Client: The target is an RNA polymerase sigma factor from the Bacteroidota/Chlorobiota group: MKNGLRDDPAFLEALSLHHDDLARFARSLTRSRDDAQDLVAETILKTLESWNSVRDPQAFRTYLFRTAHRVYMRQQLRRRLFHPWPEDLDIVASDPQPDTQTDASLVRAMLQRLPAQYRECLVMVDVLGWTPAEVVEIHGGTVGGLKARLLRAREALRKEAMRGQHE

The starting minibinder is: MFDEKDFEKLKKKIKEKREKNPDISPDDFAKSVAKDLIEAFEKAGSNVKNYDDFRMQLLLVSVFLGNPELFKLAWKEAKKILKKRR

The predicted pose of the binder on its target:
């Protein structure tokens, strides 16, 4: 384990305050617990690599989640690069049926059928409870633009839920 | 998990609750809705003690019923109720 690579108690303390939210973010956005653990681990590692002990600790949450966003989007880009057109999508075979169906696993499957940018804003706002202004601090853009995307994301999820009820 | 009939039942119950008591405060309404959510999820077989399951189903309810601010308040009240039952 390389926790001693950054022998900085302030980093560990700051991380402990936000680790649960990071885990919820990752679990809601990814297809499996393994993928969620990978997203969390990579986010922590990248944050540690660029963390400076003189950096403002009150900005830690924003920095951590900007890093998580970049890691997540890079993972989504890699999926698209493996399958830029649809013929080879099945190698990513990342549409798993959950082995044990829980309510959460069914909703996550619906989320996975949405565009990634819809999925992320739903999770940040409607699951984690962030305000649109807080999300814009991470993503950039405008509050109005985010609110419009959120409206479209909510409608898309509603349509996915209705489609599943006829099968 | 909630199906379309479960959503429509809940929607109707919340609508009737507002109509019967149009002067209800937002906080009292949210508390009453939280009780209804817990009962409905339990009747549907959901494990309401699993906050992950509850939160994900609540996401669906909020988009189906189109009132995310009510359900954010109701979630806060539901957590209080469920914490007392432990």
């Amino acid at each position: 384990m390389k926790n001693g690579l950054r022998d900085d108690p302030a980093f560990l303390e700051a991380l402990s305050l936000h680790h649960d939210d990071l885990a919820r973010f990752a679990r809601s956005l990814t297809r499996s617990r393994d993928d969620a653990q990978d997203l969390v681990a990579e986010t922590i590692l990248k944050t540690l690599e660029s963390w400076n002990s003189v950096r403002d600790p009150q900005a830690f949450r924003t920095y951590l989640f900007r890093t998580a966003h970049r890691v997540y989007m890079r993972q989504q880009l890699r999926r698209r690069l493996f399958h830029p057109w649809p013929e080879d999508l099945d190698i990513v075979a990342s549409d798993p049926q959950p082995d044990t169906q829980t309510d959460a696993s069914l909703v996550r499957a619906m989320l996975q059928r949405l565009p990634a940018q819809y999925r992320e804003c739903l999770v940040m706002v409607d699951v984690l409870g962030w305000t649109p202004a807080e999300v814009v601090e991470i993503h950039g853009g405008t509050v109005g633009g985010l609110k419009a995307r959120l409206l479209r994301a909510r409608e898309a999820l509603r349509k996915e839920a209705m489609r599943g009820q006829h099968e | 998990m909630f199906d379309e009939k479960d959503f429509e039942k809940l929607k109707k119950k919340i609508k009737e609750k507002r109509e019967k008591n149009p002067d209800i405060s937002p906080d009292d309404f949210a508390k009453s809705v939280a009780k209804d959510l817990i009962e409905a999820f339990e009747k549907a077989g959901s494990n309401v003690k699993n906050y992950d399951d509850f939160r994900m189903q609540l996401l669906l309810v909020s988009v189906f019923l189109g009132n995310p601010e009510l359900f954010k308040l109701a979630w806060k009240e539901a957590k209080k109720i469920l914490k007392k039952r432990r």

Consultant: All the structures and outcomes here are computed predictions about the interface, not measurements.

Client: The first design swaps the binder's Phe2 to Leu and Asp53 to Tyr. Phe2 grazes target Gln165, while Asp53, in helix 3, lies against the target's like-charged Asp103 and hydrogen-bonds to its Ala104 backbone. What happens?

Consultant: It ranks far lower than the start, with no reliable binding pose. Tyrosine may be too bulky for a spot so close to the target's backbone, though Leu2 could also contribute.

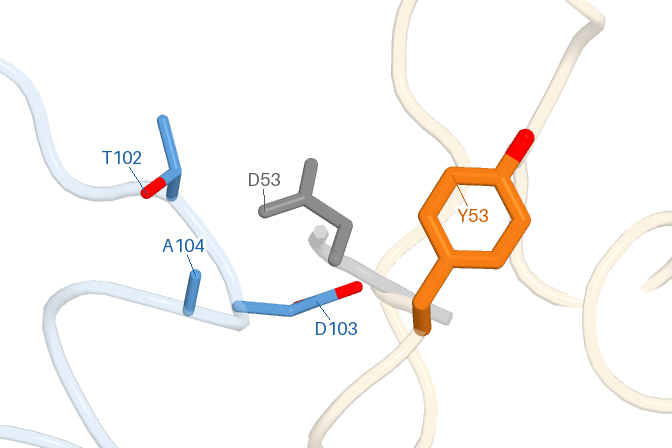
Asp53 to Tyr, overlaid on the earlier pose near target Thr102, Asp103 and Ala104, with the old side chain gray, the new orange and target residues blue. Each close-up shows one of several predicted models, with close polar atoms joined by dashes; a bond that most other predictions lack is treated as absent in the text.

Client: What about Met56 to Tyr and Val63 to Thr, both in helix 3? Met56 rests on target Ala104 and Val107, and Val63 on target Arg154, Leu157 and Arg158.

Consultant: The pair is predicted to be strongly deleterious, leaving the binder's placement uncertain. Both swaps put hydroxyl groups into largely greasy contacts, and the rigid ring may fit worse than flexible methionine.

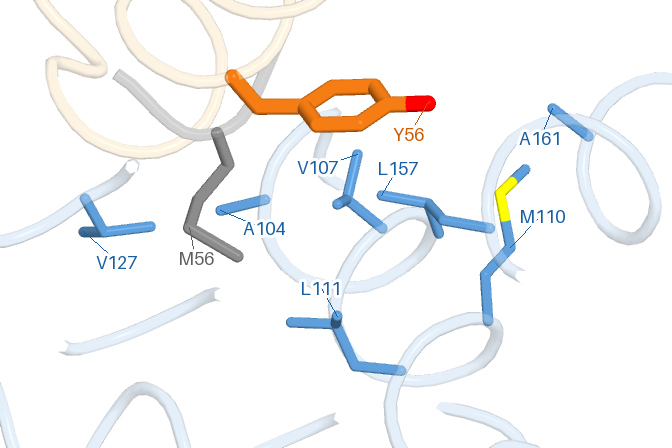
Met56 to Tyr, overlaid on the earlier pose near target Ala104, Val107 and Leu111.

Client: Try Ser46 to Ile, Met56 to Phe and Lys72 to Trp. Loop residue Ser46 hydrogen-bonds to target Asp103, Met56 covers target Ala104 and Val107, and Lys72, in helix 4, has no stable contact.

Consultant: These are expected to hurt badly, and no dependable pose emerges. Isoleucine cannot make serine's hydrogen bond, and a ring at 56 is again a suspect.

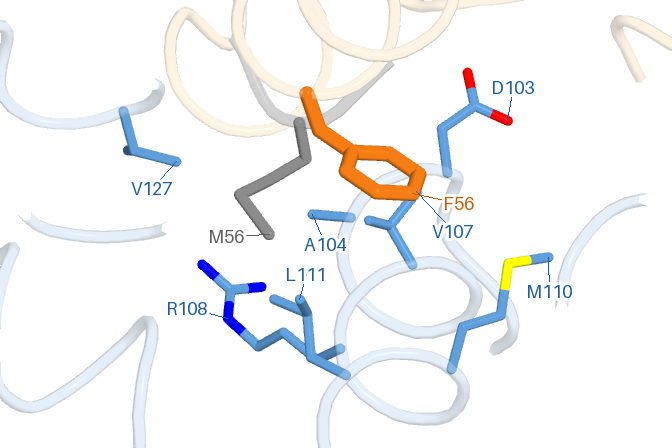
Met56 to Phe, overlaid on the earlier pose near target Ala104, Val107 and Arg108.

Client: And Glu4 to Asn with Asp53 to Ile? Glu4, in helix 1, has a backbone hydrogen bond with target Gln165, and Asp53 bonds to target Ala104.

Consultant: That design ranks much lower and cannot be placed with confidence. Branched, nonpolar isoleucine probably suits this polar spot poorly, but Asn4 is not ruled out.

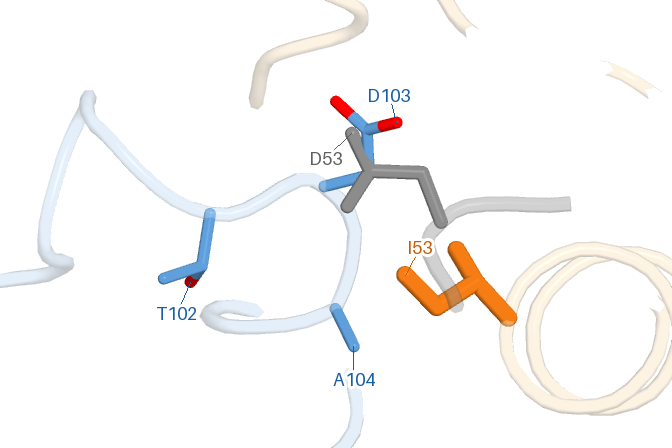
Asp53 to Ile beside target Thr102, Asp103 and Ala104.

Client: Next come Asp52 to Ser and Arg55 to Tyr, in helix 3. Asp52 forms a salt bridge with target Arg108. Arg55 hydrogen-bonds to the target's Val127 backbone, near its like-charged Arg24.

Consultant: They are computed to be highly unfavorable, with no trustworthy arrangement of the chains. Losing the salt bridge may outweigh any relief from repulsion.

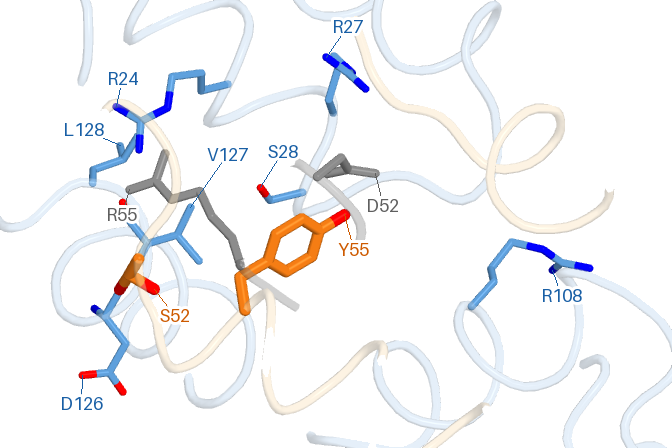
Arg55 to Tyr and Asp52 to Ser near target Arg24, Arg108 and Val127.

Client: How do Gln57 to His, Leu59 to Ile and Lys72 to Thr fare? In helix 3, Gln57 hydrogen-bonds to target Asp103, and Leu59 nestles among target Leu111, Asp126, Val127 and Leu157. Lys72 has no regular partner.

Consultant: They are predicted to destabilize the complex severely, and the pose becomes unreliable. Histidine may miss glutamine's hydrogen bond, and isoleucine's early branch may fit the pocket poorly.

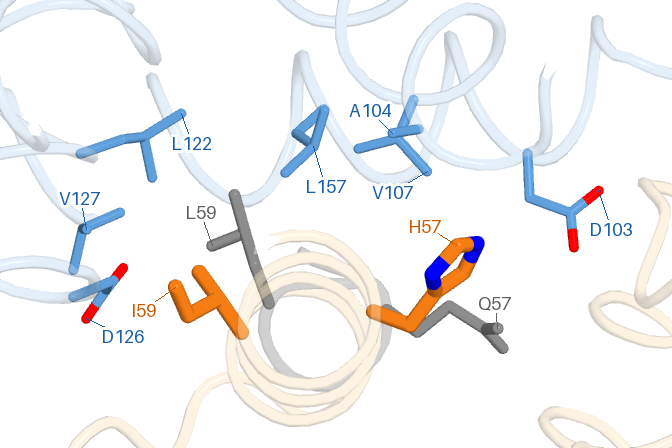
Leu59 to Ile and Gln57 to His near target Asp103, Val127 and Leu157.

Client: Suppose we swap Asp53 to Asn, beside target Asp103 and Ala104, and Leu59 to Phe, in the pocket around target Leu111 and Val127?

Consultant: This ranks higher and becomes the incumbent. Phe59 keeps leucine's partners and adds target Val107 and Leu122, probably filling the pocket better. Asn53 sheds the charge and bonds to the backbone of both target Asp103 and Ala104. The two swaps' contributions cannot be separated.

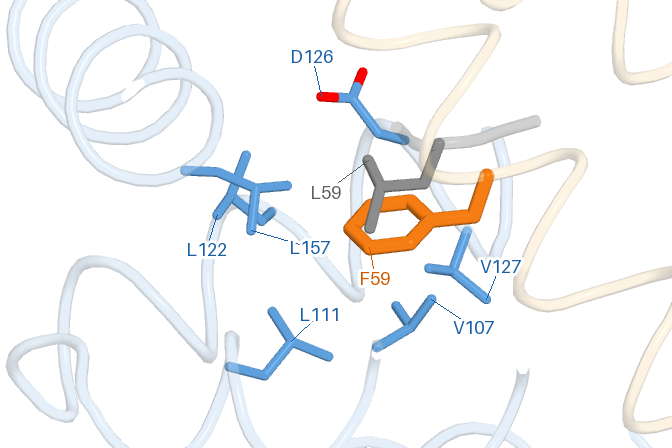
Leu59 to Phe among target Val107, Leu111, Leu122, Asp126, Val127 and Leu157.

Client: From there, take Asp52 to Glu and Gln57 to Met. Asp52 pairs with target Arg108, and Gln57 leans on target Asp103.

Consultant: The design ranks far below the incumbent, without a credible pose. Glutamate keeps the charge, so its extra length may matter, or methionine may be a poor neighbor for the target's aspartate.

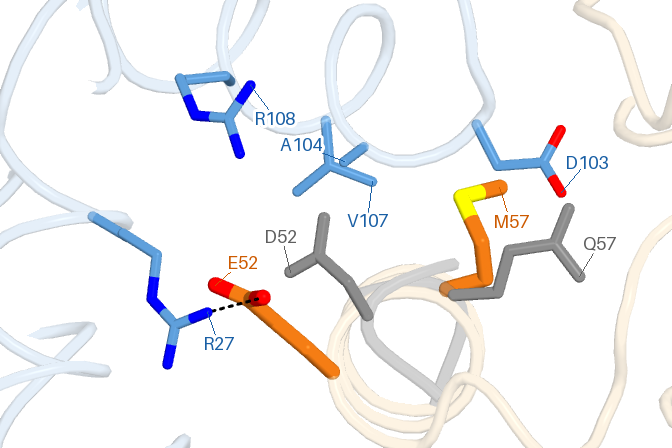
Asp52 to Glu and Gln57 to Met near target Asp103 and Arg108.

Client: What of Phe2 to Met, Tyr51 to Glu and Val63 to Ile? Phe2 brushes target Gln165, and Tyr51, in helix 3, has no lasting contact. Val63 meets target Asp126, Arg154 and Leu157, and has a backbone hydrogen bond with target Arg158.

Consultant: The set is predicted to be beneficial, and all three carry forward. Their partners are unchanged, while binder Lys72 now touches and hydrogen-bonds to target Gly129, and Phe59 loses target Leu122. Larger Ile63 may fit more snugly, but the contacts single out no cause.

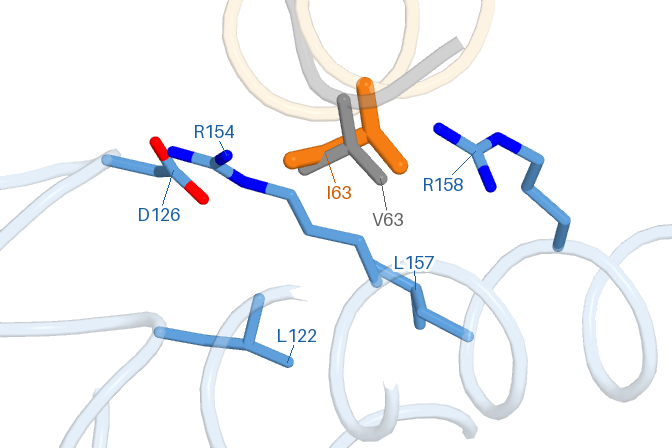
Val63 to Ile near target Asp126, Arg154, Leu157 and Arg158.

Client: Consider Phe41 to Leu, Ser46 to Val and Arg55 to Met. Phe41, in helix 2, makes no consistent target contact, Ser46 bonds to target Asp103, and Arg55 lies against target Arg24.

Consultant: Together they are expected to hurt greatly. Met55 still touches target Arg24, without the repulsion, but Val46 meets target Asp103 with no hydrogen bond. That loss may be responsible, or Leu41 may disturb the binder's own core.

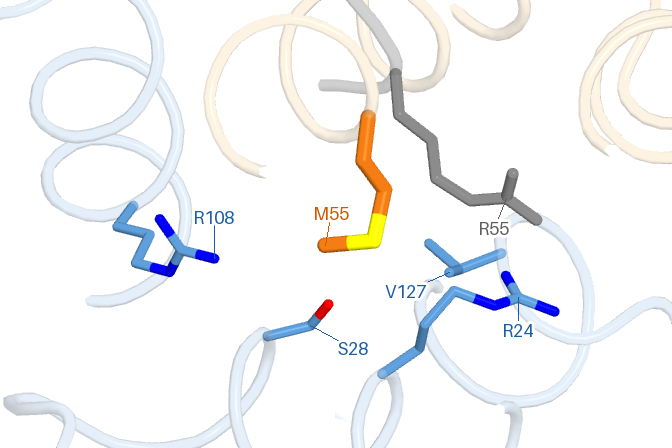
Arg55 to Met near target Arg24, Ser28, Arg108 and Val127.

Client: How about Glu4 to Asp, Arg55 to Glu and Phe71 to Tyr? Glu4 contacts target Met162 and Gln165, Arg55 faces target Arg24, and Phe71, in helix 4, skims target Asp126 and Val127.

Consultant: This ranks lower, even though Glu55 forms a salt bridge with target Arg24 and Tyr71 hydrogen-bonds to it. Shorter Asp4 loses target Met162 and hardly reaches Gln165, and Lys72 loses its bond to target Gly129. Those losses may outweigh the gains.

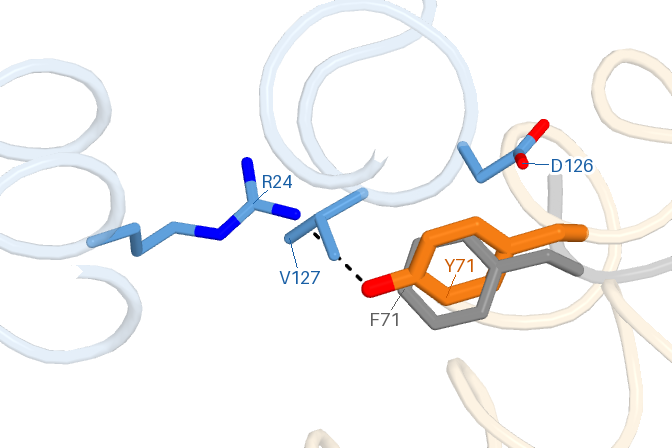
Phe71 to Tyr beside target Arg24, Asp126 and Val127.

Client: Now Met1 to Ser, Gln57 to Leu and Pro68 to Leu. Met1 lies on target Leu106 and Met110, Gln57 bonds to target Asp103, and Pro68, in helix 4, only grazes target Asp126 and Arg154.

Consultant: The combination is computed to be very unfavorable, and the binder finds no convincing position. Serine likely gives up hydrophobic contact, and Leu57 has no side-chain hydrogen-bond donor.

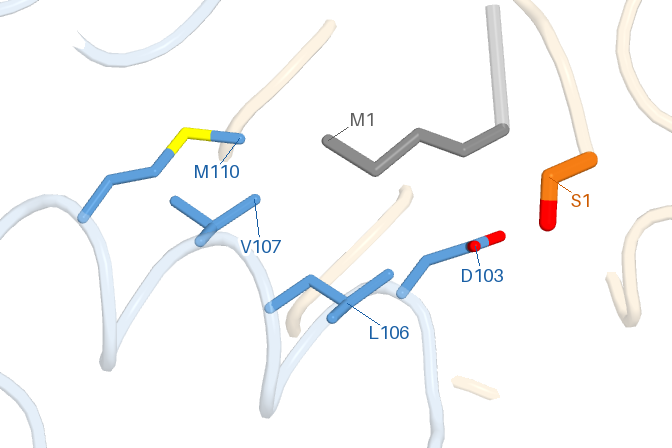
Met1 to Ser, overlaid on the earlier pose near target Leu106, Val107 and Met110.

Client: What if we swap Asn53 to Asp and Lys72 to Arg? Asn53 bonds to the target backbone at Asp103 and Ala104, and Lys72 to that at Gly129.

Consultant: The swaps are predicted to stabilize the complex, giving a new incumbent. Asp53 keeps those bonds despite the neighboring negative charge. Arg72 touches target Gly129 without the hydrogen bond, and Met1 shifts from target Met110 to Val107. These contacts do not clearly explain the gain.

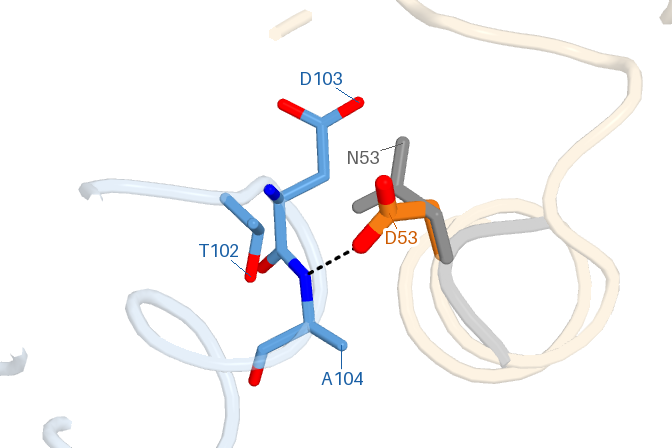
Asn53 to Asp beside target Thr102, Asp103 and Ala104.

Client: And Asp3 to Thr with Asp53 to Asn? Asp3, in the opening loop, rests against target Gln165, and Asp53 holds the target backbone at Asp103 and Ala104.

Consultant: That ranks lower. Asn53 retains the bonds, but Thr3 scarcely meets target Gln165, and Met1 loses target Val107. Since asparagine at 53 has appeared in both higher- and lower-ranked designs, the loosened N-terminus may be the cause.

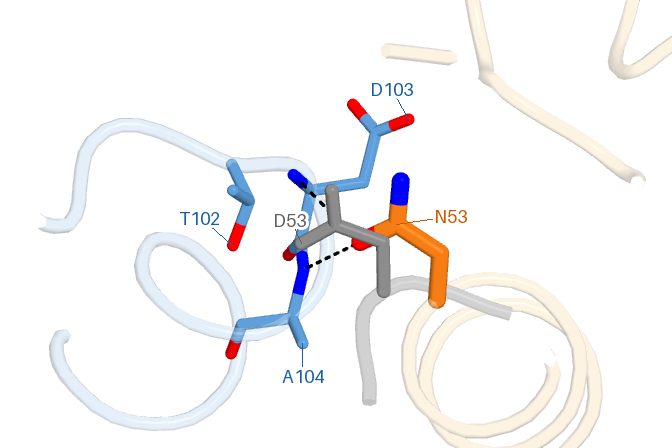
Asp53 to Asn beside target Thr102, Asp103 and Ala104.

Client: Take Asp53 to Asn, Gln57 to Met and Ala74 to Ile. Asp53 bonds to the same stretch of target backbone, Gln57 bonds to target Asp103, and Ala74, in helix 4, has no steady partner.

Consultant: A large deleterious effect is predicted. Asn53 keeps its bonds and Ile74 finds no partner, while Met57 touches target Asp103 without hydrogen-bonding. That is a plausible cause, as every design replacing Gln57 ranks far lower, though none replaces it alone.

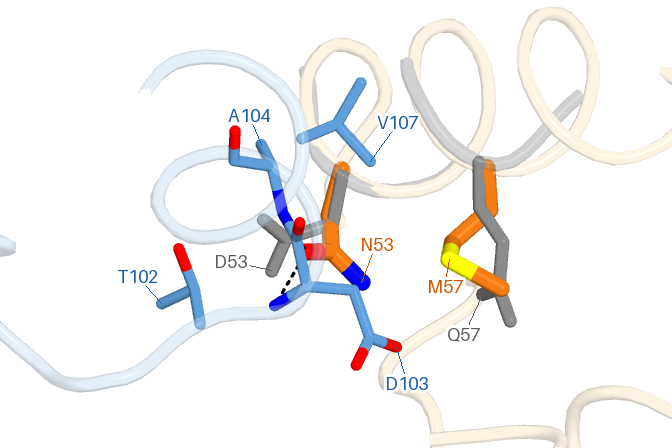
Asp53 to Asn and Gln57 to Met near target Asp103, Ala104 and Val107.

Client: What about Asp52 to Ile and Ile63 to Val? Asp52 touches target Ala104 and pairs with Arg108, and Ile63 sits against target Asp126, Arg154 and Leu157.

Consultant: They are expected to hurt substantially, and no reliable pose remains. Earlier designs tolerate Val63, so the missing salt bridge is the likelier cause.

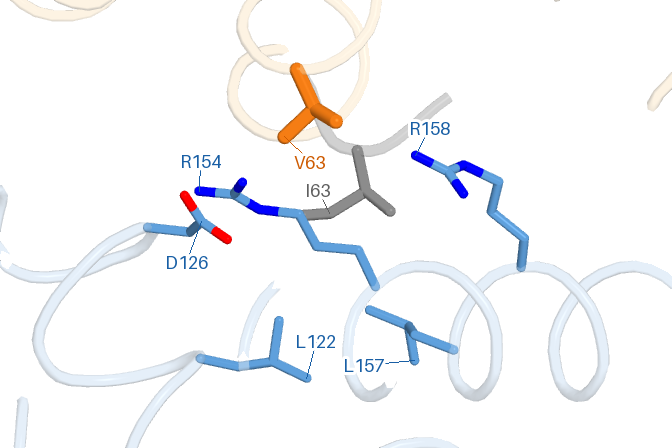
Ile63 to Val, overlaid on the earlier pose near target Asp126, Arg154 and Leu157.

Client: Which design is best overall?

Consultant: The incumbent, which ranks far higher than the start and has a confidently predicted interface. It carries Phe2 to Met, Tyr51 to Glu, Leu59 to Phe, Val63 to Ile and Lys72 to Arg, with Asp53 restored: MMDEKDFEKLKKKIKEKREKNPDISPDDFAKSVAKDLIEAFEKAGSNVKNEDDFRMQLFLVSIFLGNPELFRLAWKEAKKILKKRR

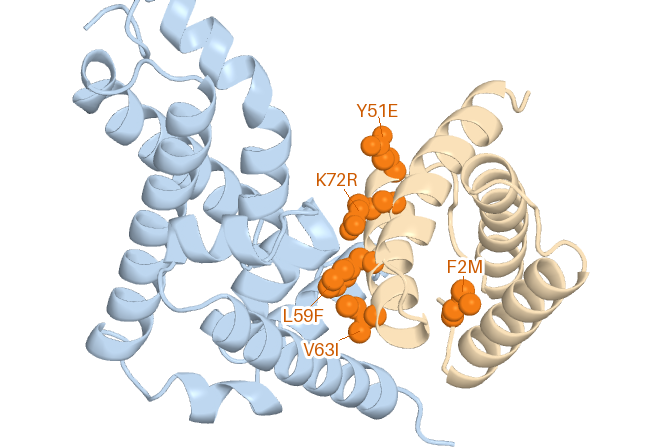
The whole final complex, with the target pale blue, the binder pale orange and side chains that differ from the start as orange spheres.

Client: So what does this target want from a binder?

Consultant: The predictions favor a hydrophobic face on binder helix 3, with Met56, Phe59, Leu60, Ile63 and Phe64 covering the target's Val107, Met110, Leu111, Val127, Leu157 and Ala161. Beside it they favor precise polar partners: Asp52 for target Arg108, Ser46 and Gln57 for target Asp103, and a small Asp or Asn at 53 for the target's backbone. At the edges, Met1 covers target Leu106, Asp3 and Glu4 reach target Gln165, and Arg72 touches target Gly129.

Because the swaps come in groups, the warnings are inferences. The predictions argue against rings at 56, nonpolar replacements at 46, 52, 53 and 57, and shorter side chains at 1 and 4. Nor should a nearby like charge be removed by reflex: the top-ranked design keeps both Asp53 and Arg55.